Target, an ArsR-type helix-turn-helix domain protein from Planctomycetota: MRLTTGKLDLLPDEAFESAAECLKVMAHPVRLKMVNILMQGEFAVHEIAEACQTNPNQACEHLRLLKGHGLLNSERRGRTVYYRVASPQLPGLIQCIQKNCEM

Starting binder, a nanobody (VHH): QVQLVESGGGLVRPGGSLRLSCAASGSTISGYNVGWYRQAPGKQRELVARIHSDGSTDYADSVKGRFTISRDNAKNAVYLQMNSLKPEDTAVYYCNAVNPSRSFEIYWGQGTQVTVSS

In silico complex, binder last:
């Protein structure tokens, strides 16, 4: 491993603050389960709620939080809202958690 | 266990039609929500149409009015009728069956190629 001599090429502080906020949003058992489900496809809110054994209002709150931080996208199809993973990098993060955080 | 096999793909000219079939074996899928996804080269897999166990249907805006999803529980099969096909519809089409219970069952077929070309 080569040690750096001189100034480190660090990301700006705003990048670390943004990354920390995304991690805080994901640090919830229900939200992690929702992301894991959505790695498998696009699903309606009621399907996600049923799979997570939560009521529709709680499911909507979790999903909006994940979307508001850029982790999910949504699309209305008629009277139904569908969610999908927004970033192709998110599956890799979830797989890393599953592999290294045994319970 | 549920196995899904897609068929009916092929090469068709713009404006043409194809009917895709998704045949299930191992267990009945009448209680499942069944969807058709598609994936074009270099793109993410996207949901095109879904038929729920109660018979309700949802469509992506890009196919609404041109594609029709239907279910025949007696044949344990789901169909996608694709009309007015465009080059943009070129993709591998995958069938997917989901029971969003606590155990969350999900099954995928292997895909069938649809190519819309002059």
């Amino acid at each position: 491993m080569r040690l750096t001599t001189g100034k480190l090429d660090l990301l700006p502080d705003e990048a670390f603050e943004s990354a920390a906020e995304c991690l805080k949003v994901m640090a919830h058992p229900v939200r992690l389960k929702m992301v894991n489900i959505l790695m498998q496809g696009e699903f309606a809110v009621h399907e996600i709620a049923e799979a997570c054994q939560t009521n529709p209002n709680q499911a909507c709150e979790h999903l909006r939080l994940l979307k508001g931080h850029g982790l999910l996208n949504s699309e209305r199809r008629g009277r139904t809202v569908y969610y999908r993973v927004a970033s192709p990098q998110l599956p890799g993060l979830i797989q890393c958690i599953q592999k290294n955080c045994e319970m | 266990q549920v196995q899904l096999v897609e068929s009916g793909g092929g090469l068709v000219r713009p404006g043409g039609s194809l009917r895709l079939s998704c045949a299930a074996s191992g267990s009945t899928i009448s209680g499942y929500n069944v969807g058709w996804y598609r994936q074009a080269p270099g793109k993410q897999r996207e949901l095109v149409a879904r038929i729920h166990s109660d018979g309700s249907t949802d469509y992506a805006d890009s196919v609404k009015g041109r594609f029709t999803i239907s279910r025949d529980n007696a044949k344990n099969a789901v169909y996608l009728q694709m009309n007015s096909l465009k080059p943009e519809d070129t993709a591998v089409y995958y069938c997917n069956a989901v029971n969003p219970s606590r155990s969350f069952e999900i099954y995928w077929g292997q895909g069938t190629q649809v190519t819309v070309s002059s």

The site spanned helices, loops and strands of the target, with Phe43, Glu47 and Tyr82 at its centre. The binder's CDR3 lay along the helical side, while CDR2 and part of the framework faced the strands and an adjoining loop. Residues are numbered sequentially, without an antibody numbering scheme.

All structures and binding changes came from a computational model assessing predicted interfaces, and none was measured. Each candidate was compared with the parent, the best design up to that point, beginning with the starting binder.

## Candidate 1: N33R, Y59W, R102L

This combination was predicted to impair binding severely. In the parent, CDR1 Asn33 hydrogen-bonded to target Glu47, CDR2 Tyr59 grazed target Arg77, and CDR3 Arg102 rested against target Gln53. Arginine could in principle pair with glutamate, but no reliable complex emerged, and the three effects could not be separated.

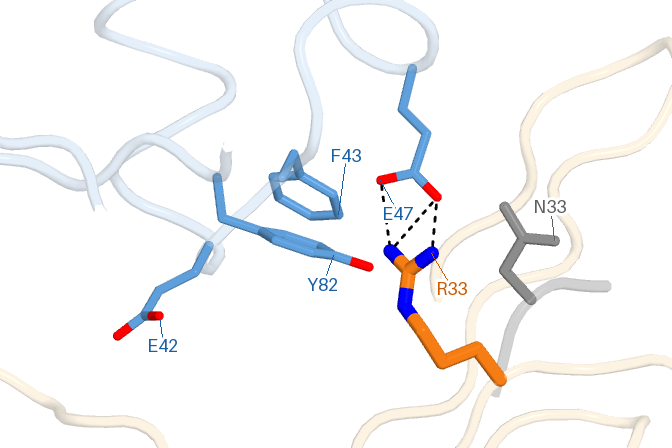
N33R near target Glu42, Phe43, Glu47 and Tyr82, with the old side chain gray, the new one orange and target residues blue. The close-ups each come from a single predicted structure, whose polar contacts are dashed; a bond that most other predictions lack is treated as absent in the text.

## Candidate 2: Y59R, V98D, R102N

Together, these substitutions caused a large predicted loss of binding and left the pose uncertain. CDR3 Val98 had packed against target Phe43, where a charged aspartate would plausibly be unwelcome. Changing the binder's contacts with target Arg77 and Gln53 may also have contributed.

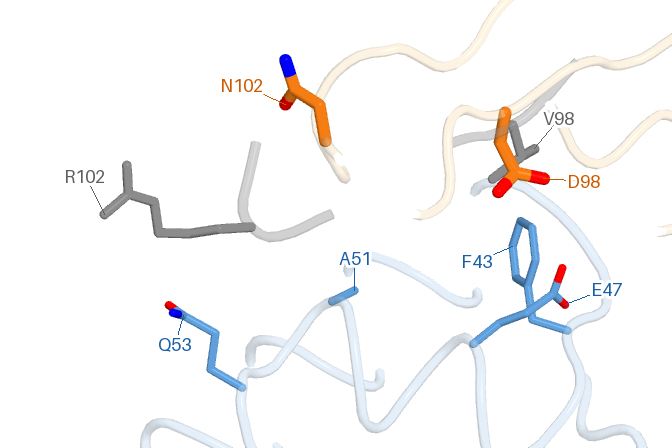
V98D and R102N overlaid on the parent's pose, near target Phe43, Glu47, Ala51 and Gln53.

## Candidate 3: S101G

S101G was predicted to impair binding. Ser101 in CDR3 had only brushed target Glu50 and Ala51, so the contacts did little to explain why the model could no longer place the binder reliably.

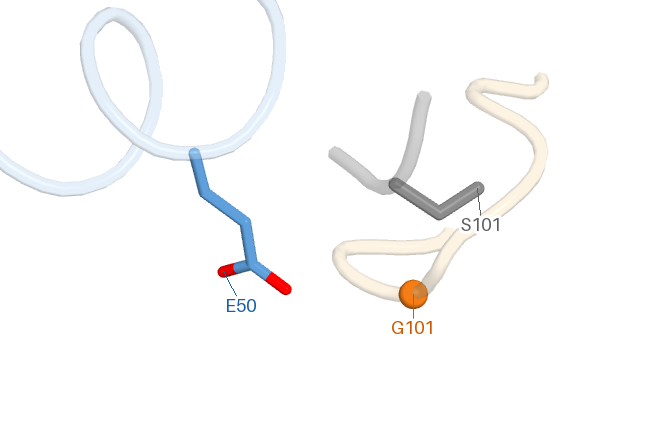
S101G overlaid on the parent's pose, beside target Glu50.

## Candidate 4: N33S

With N33S, predicted binding fell sharply and the docking became uncertain. Serine can donate a hydrogen bond, but it is shorter than asparagine and may not have reached target Glu47.

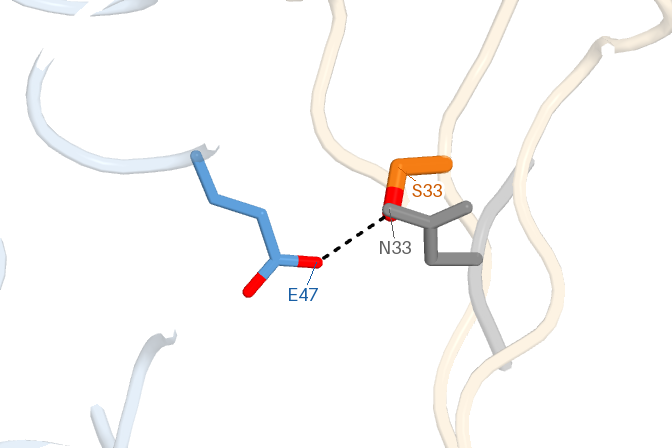
N33S beside target Glu47.

## Candidate 5: D58Q

The model predicted that D58Q would greatly impair binding, and found no dependable pose. CDR2 Asp58 had both packed against target Tyr82 and hydrogen-bonded to it. The longer, neutral glutamine may have fitted that arrangement poorly.

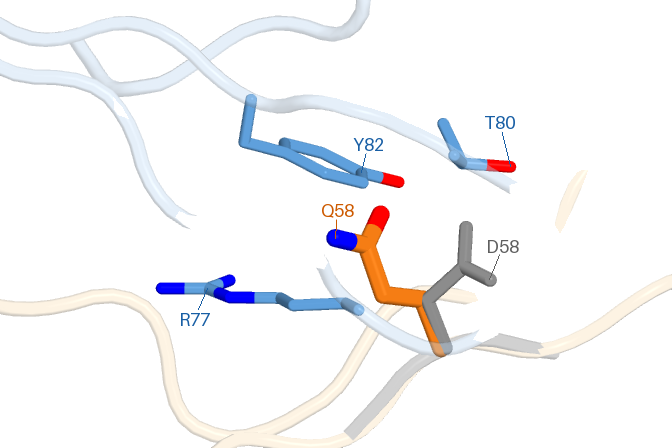
D58Q overlaid on the parent's pose, near target Arg77, Thr80 and Tyr82.

## Candidate 6: F104D

F104D was predicted to weaken binding drastically. CDR3 Phe104 had covered a hydrophobic patch formed by target Ile37, Phe43 and Ala51. Aspartate removed the ring and brought a charge to that nonpolar surface, probably explaining why no stable placement was found.

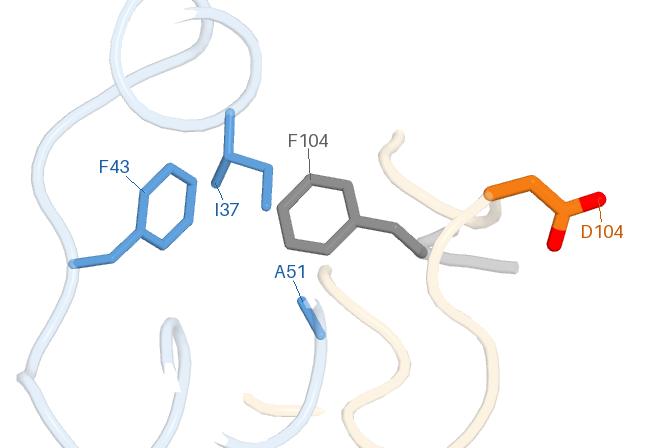
F104D overlaid on the parent's pose, near target Ile37, Phe43 and Ala51.

## Candidate 7: Y59P, V98T, P100L

These three substitutions were predicted to impair binding, with the complex poorly defined. CDR3 Pro100 had packed on target Glu47 and Glu50 and shared a backbone hydrogen bond with target Ala51. Leucine may have loosened this loop, though a polar threonine beside target Phe43 or a proline constraining CDR2 could also have mattered.

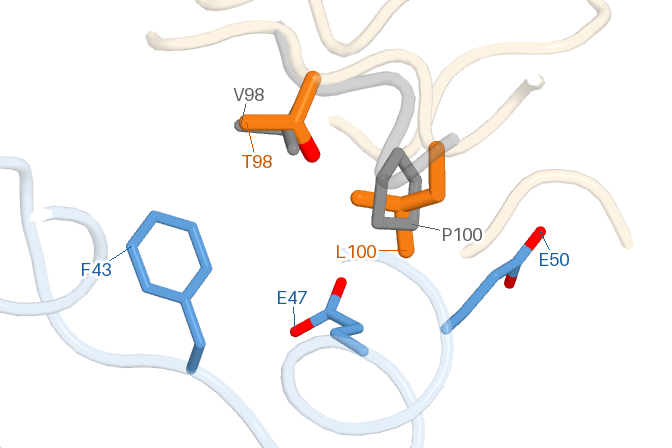
P100L and V98T overlaid on the parent's pose, near target Phe43, Glu47 and Glu50.

## Candidate 8: D58T, P100R, S101I

Predicted binding was much poorer for this trio, and no trustworthy pose remained. It altered the binder's contact with target Tyr82 and put two bulkier residues where CDR3 met target Glu47, Glu50 and Ala51. Arginine's charge suited the glutamates in principle, but losing proline's rigidity may have mattered more.

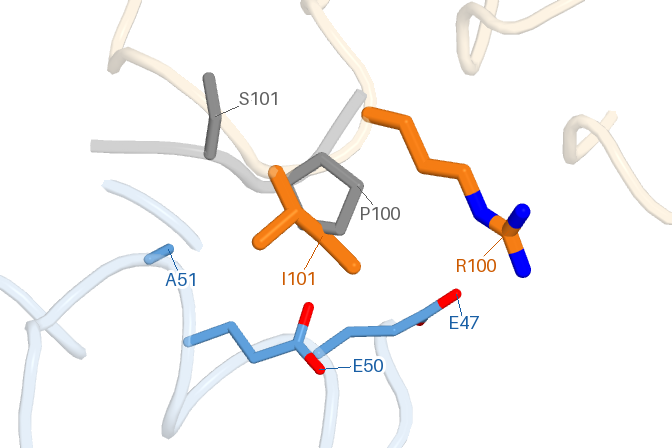
P100R and S101I near target Glu47, Glu50 and Ala51.

## Candidate 9: T28S, S101G, S103K

This set was predicted to impair binding heavily. Neither CDR1 Thr28 nor CDR3 Ser103 had touched the target consistently, and Ser101 had been peripheral. The parent's contacts gave no clear reason for the unresolved pose.

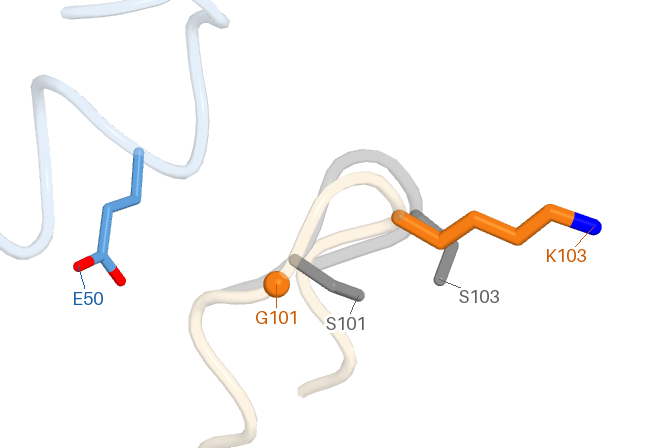
S101G and S103K near target Glu50.

## Candidate 10: S101R, R102H, F104L

These CDR3 substitutions brought a steep drop in predicted binding and no convincing complex. The ring against target Ile37, Phe43 and Ala51 was removed, along with the arginine against target Gln53. Reduced hydrophobic packing was one possible cause, though it was not isolated here.

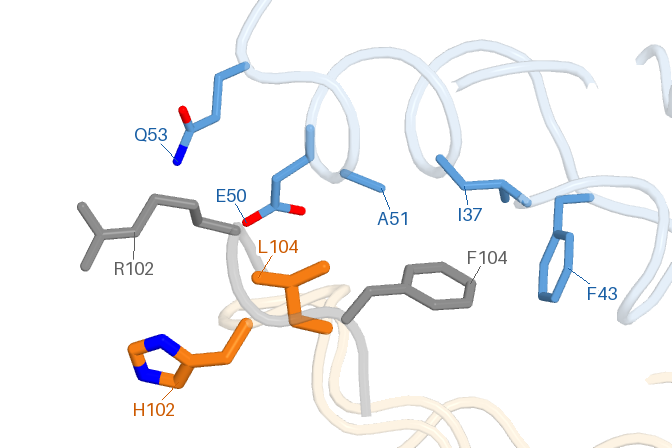
F104L and R102H near target Ile37, Phe43, Ala51 and Gln53.

## Candidate 11: D58N

D58N was predicted to impair binding markedly, leaving the binder's position in doubt. Asparagine is close to aspartate in size and could still hydrogen-bond to target Tyr82. Evidently, that ability alone did not satisfy the model.

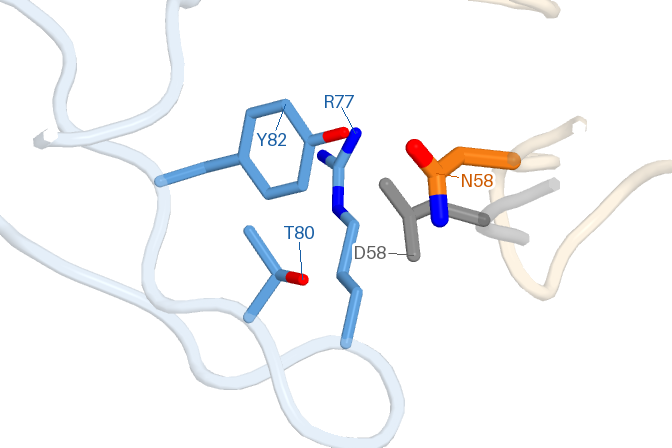
D58N near target Arg77, Thr80 and Tyr82.

## Candidate 12: F104L

On its own, F104L carried a large predicted penalty and gave no reliable pose. Leucine kept the position hydrophobic, so the patch at target Ile37, Phe43 and Ala51 seemed to need the size or flat face of a ring.

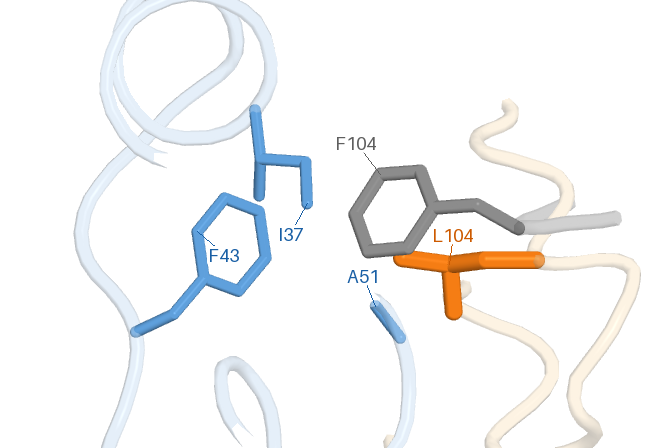
F104L overlaid on the parent's pose, near target Ile37, Phe43 and Ala51.

## Candidate 13: H52F

H52F was predicted to improve binding. CDR2 His52 had hydrogen-bonded to target Tyr82, whereas phenylalanine packed against target His46 and Glu47. Binder Asp58 also gained packing on target Arg77. The added surface contact apparently outweighed the lost hydrogen bond, and this candidate became the parent.

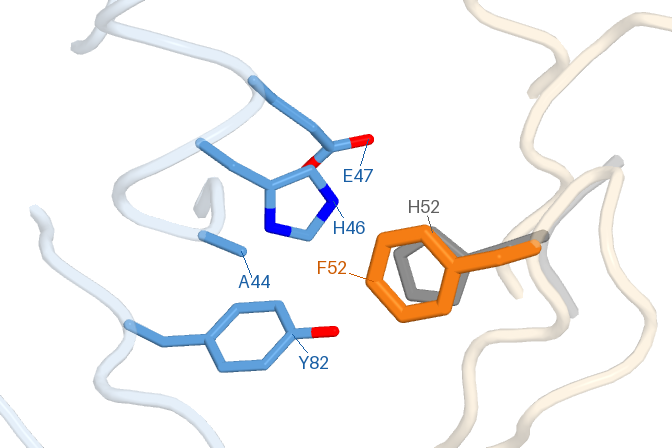
H52F among target Ala44, His46, Glu47 and Tyr82.

## Candidate 14: R50N, F52E, P100V

The three substitutions were predicted to impair binding severely, and the pose was indeterminate. CDR2 Arg50 had formed a salt bridge with target Glu47, hydrogen-bonded to the backbone of target Glu42, and packed on target Phe43 and Tyr82. Asparagine could not supply that salt bridge, while glutamate at binder position 52 probably repelled target Glu47. The CDR3 proline was lost too, so no single cause could be assigned.

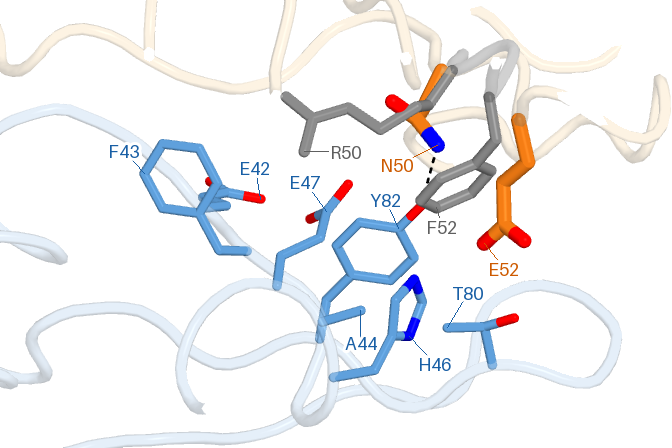
R50N and F52E near target Glu42, Phe43, His46, Glu47 and Tyr82.

## Candidate 15: D58T

For D58T alone, the prediction was a large loss of binding with no settled pose. The parent's Asp58 had packed on target Arg77 and Tyr82 and hydrogen-bonded to the tyrosine. Threonine removed a negative charge near the arginine, which may have been costly in this setting.

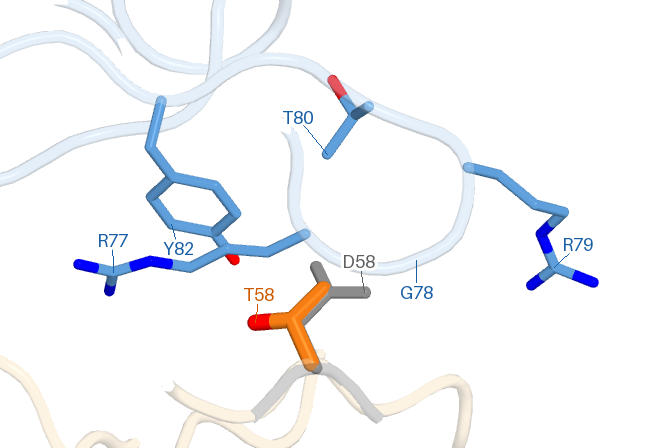
D58T overlaid on the parent's pose, near target Arg77, Thr80 and Tyr82.

## Candidate 16: N33T

N33T was also predicted to impair binding greatly, and the model could not position the binder with confidence. As with serine, a short hydroxyl side chain seemed a poor replacement for the amide that reached target Glu47.

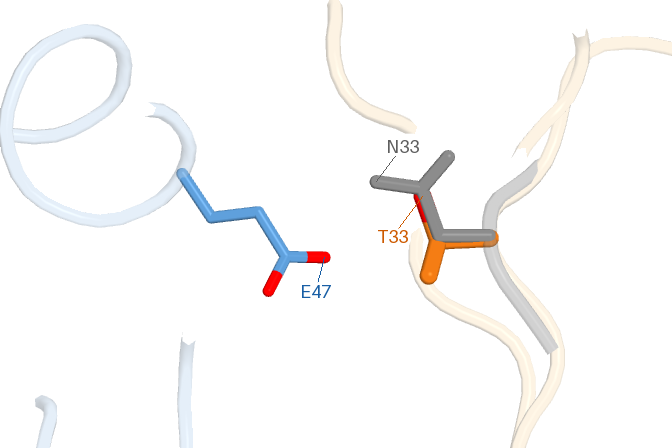
N33T overlaid on the parent's pose, beside target Glu47.

## Candidate 17: V98I

V98I left predicted binding essentially unchanged. Isoleucine packed against target Phe43 as valine had, suggesting room for an extra carbon but no benefit from it. The parent kept valine.

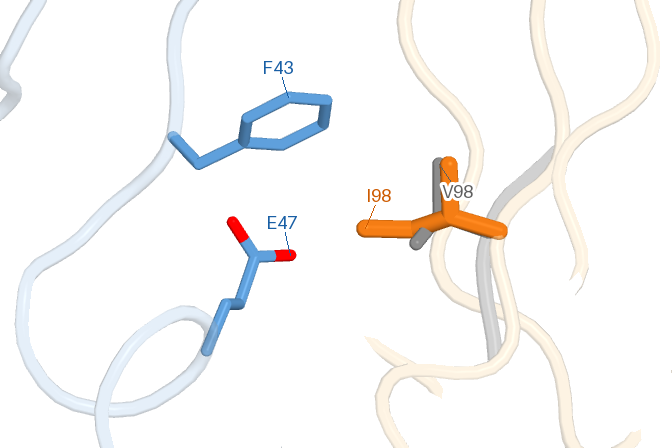
V98I near target Phe43 and Glu47.

## Candidate 18: Y59K, S101T, R102K

Binding was predicted to suffer badly from this combination, which yielded no clear pose. In this parent, Arg102 both packed on and hydrogen-bonded to target Gln53, and lysine may not have reproduced that geometry. The other two substitutions, at marginal contacts, could also have contributed.

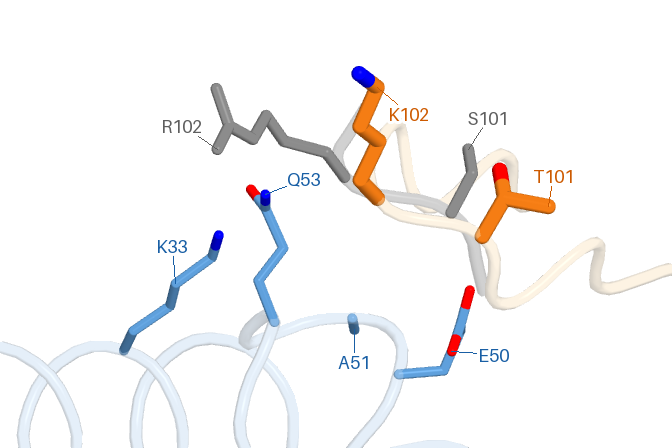
R102K and S101T near target Lys33, Glu50, Ala51 and Gln53.

## Candidate 19: S56T, D58T, S101G

Together, these substitutions were predicted to improve binding. Binder Thr58 kept the packing and hydrogen bond with target Tyr82, and leaned on target Thr80 instead of Arg77. CDR2 position 56 still made no steady target contact, Gly101 only skimmed target Glu50 and Ala51, and binder Arg50 lost its packing on target Phe43.

D58T and S101G had each impaired predicted binding alone, the latter in the starting binder. The gain therefore seemed to depend on context, perhaps through loop shape, and the contacts did not identify its source. All three substitutions were kept.

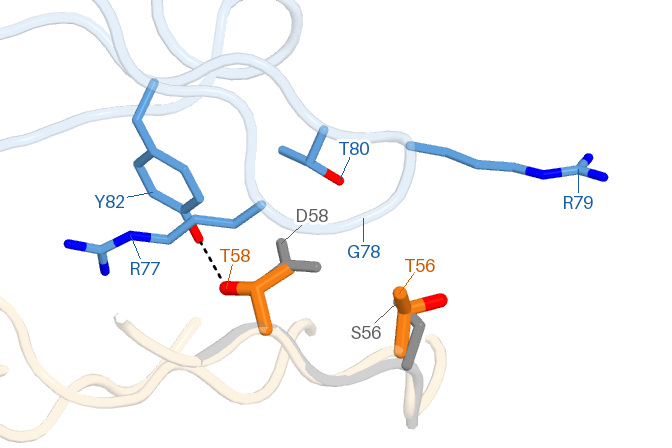
D58T and S56T near target Arg77, Gly78, Arg79, Thr80 and Tyr82.

## The resulting design

Candidate 19 was the best overall, carrying H52F, S56T, D58T and S101G. It was predicted to bind far better than the starting binder, with moderate confidence in the modelled interface.

Final sequence: QVQLVESGGGLVRPGGSLRLSCAASGSTISGYNVGWYRQAPGKQRELVARIFSDGTTTYADSVKGRFTISRDNAKNAVYLQMNSLKPEDTAVYYCNAVNPGRSFEIYWGQGTQVTVSS

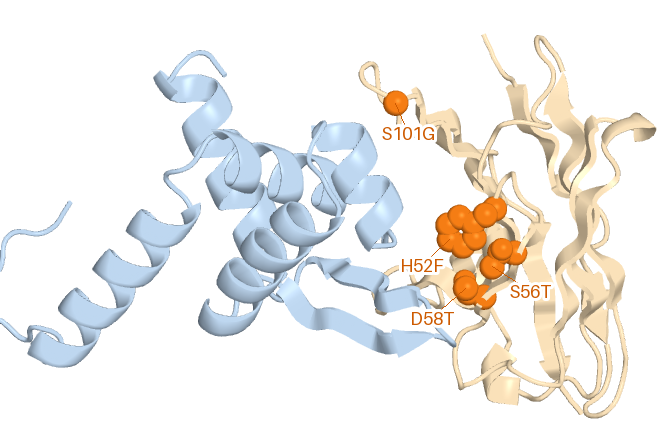
The final complex, with the target pale blue, the binder pale orange and side chains that differ from the start shown as orange spheres.

## What the predictions favored

On the helical side, the predictions favored binder Phe104 over target Ile37, Phe43 and Ala51, with valine or isoleucine at binder position 98 against the same phenylalanine. CDR3 also retained Pro100 and Arg102, although these were only ever replaced in combinations.

Around target Glu47, the favored binder residues were an amide at 33, a salt-bridging arginine at 50 (also only changed in combination), and phenylalanine at 52, which finally packed on target Ala44, His46 and Glu47. Target Tyr82 was best met by a compact hydrogen-bonding residue at binder position 58: aspartate, or threonine when accompanied by S56T and S101G. Framework Tyr37 and Leu47 held the target loop around Glu42 but were never varied, nor was binder Asp61, which remained near the like charge of target Glu75.

The predictions argued against replacing Phe104 with leucine or aspartate, shortening Asn33 to a hydroxyl side chain, or placing an amide at binder position 58. Acidic residues facing target Phe43 or Glu47 also appeared only in candidates with much weaker predicted binding.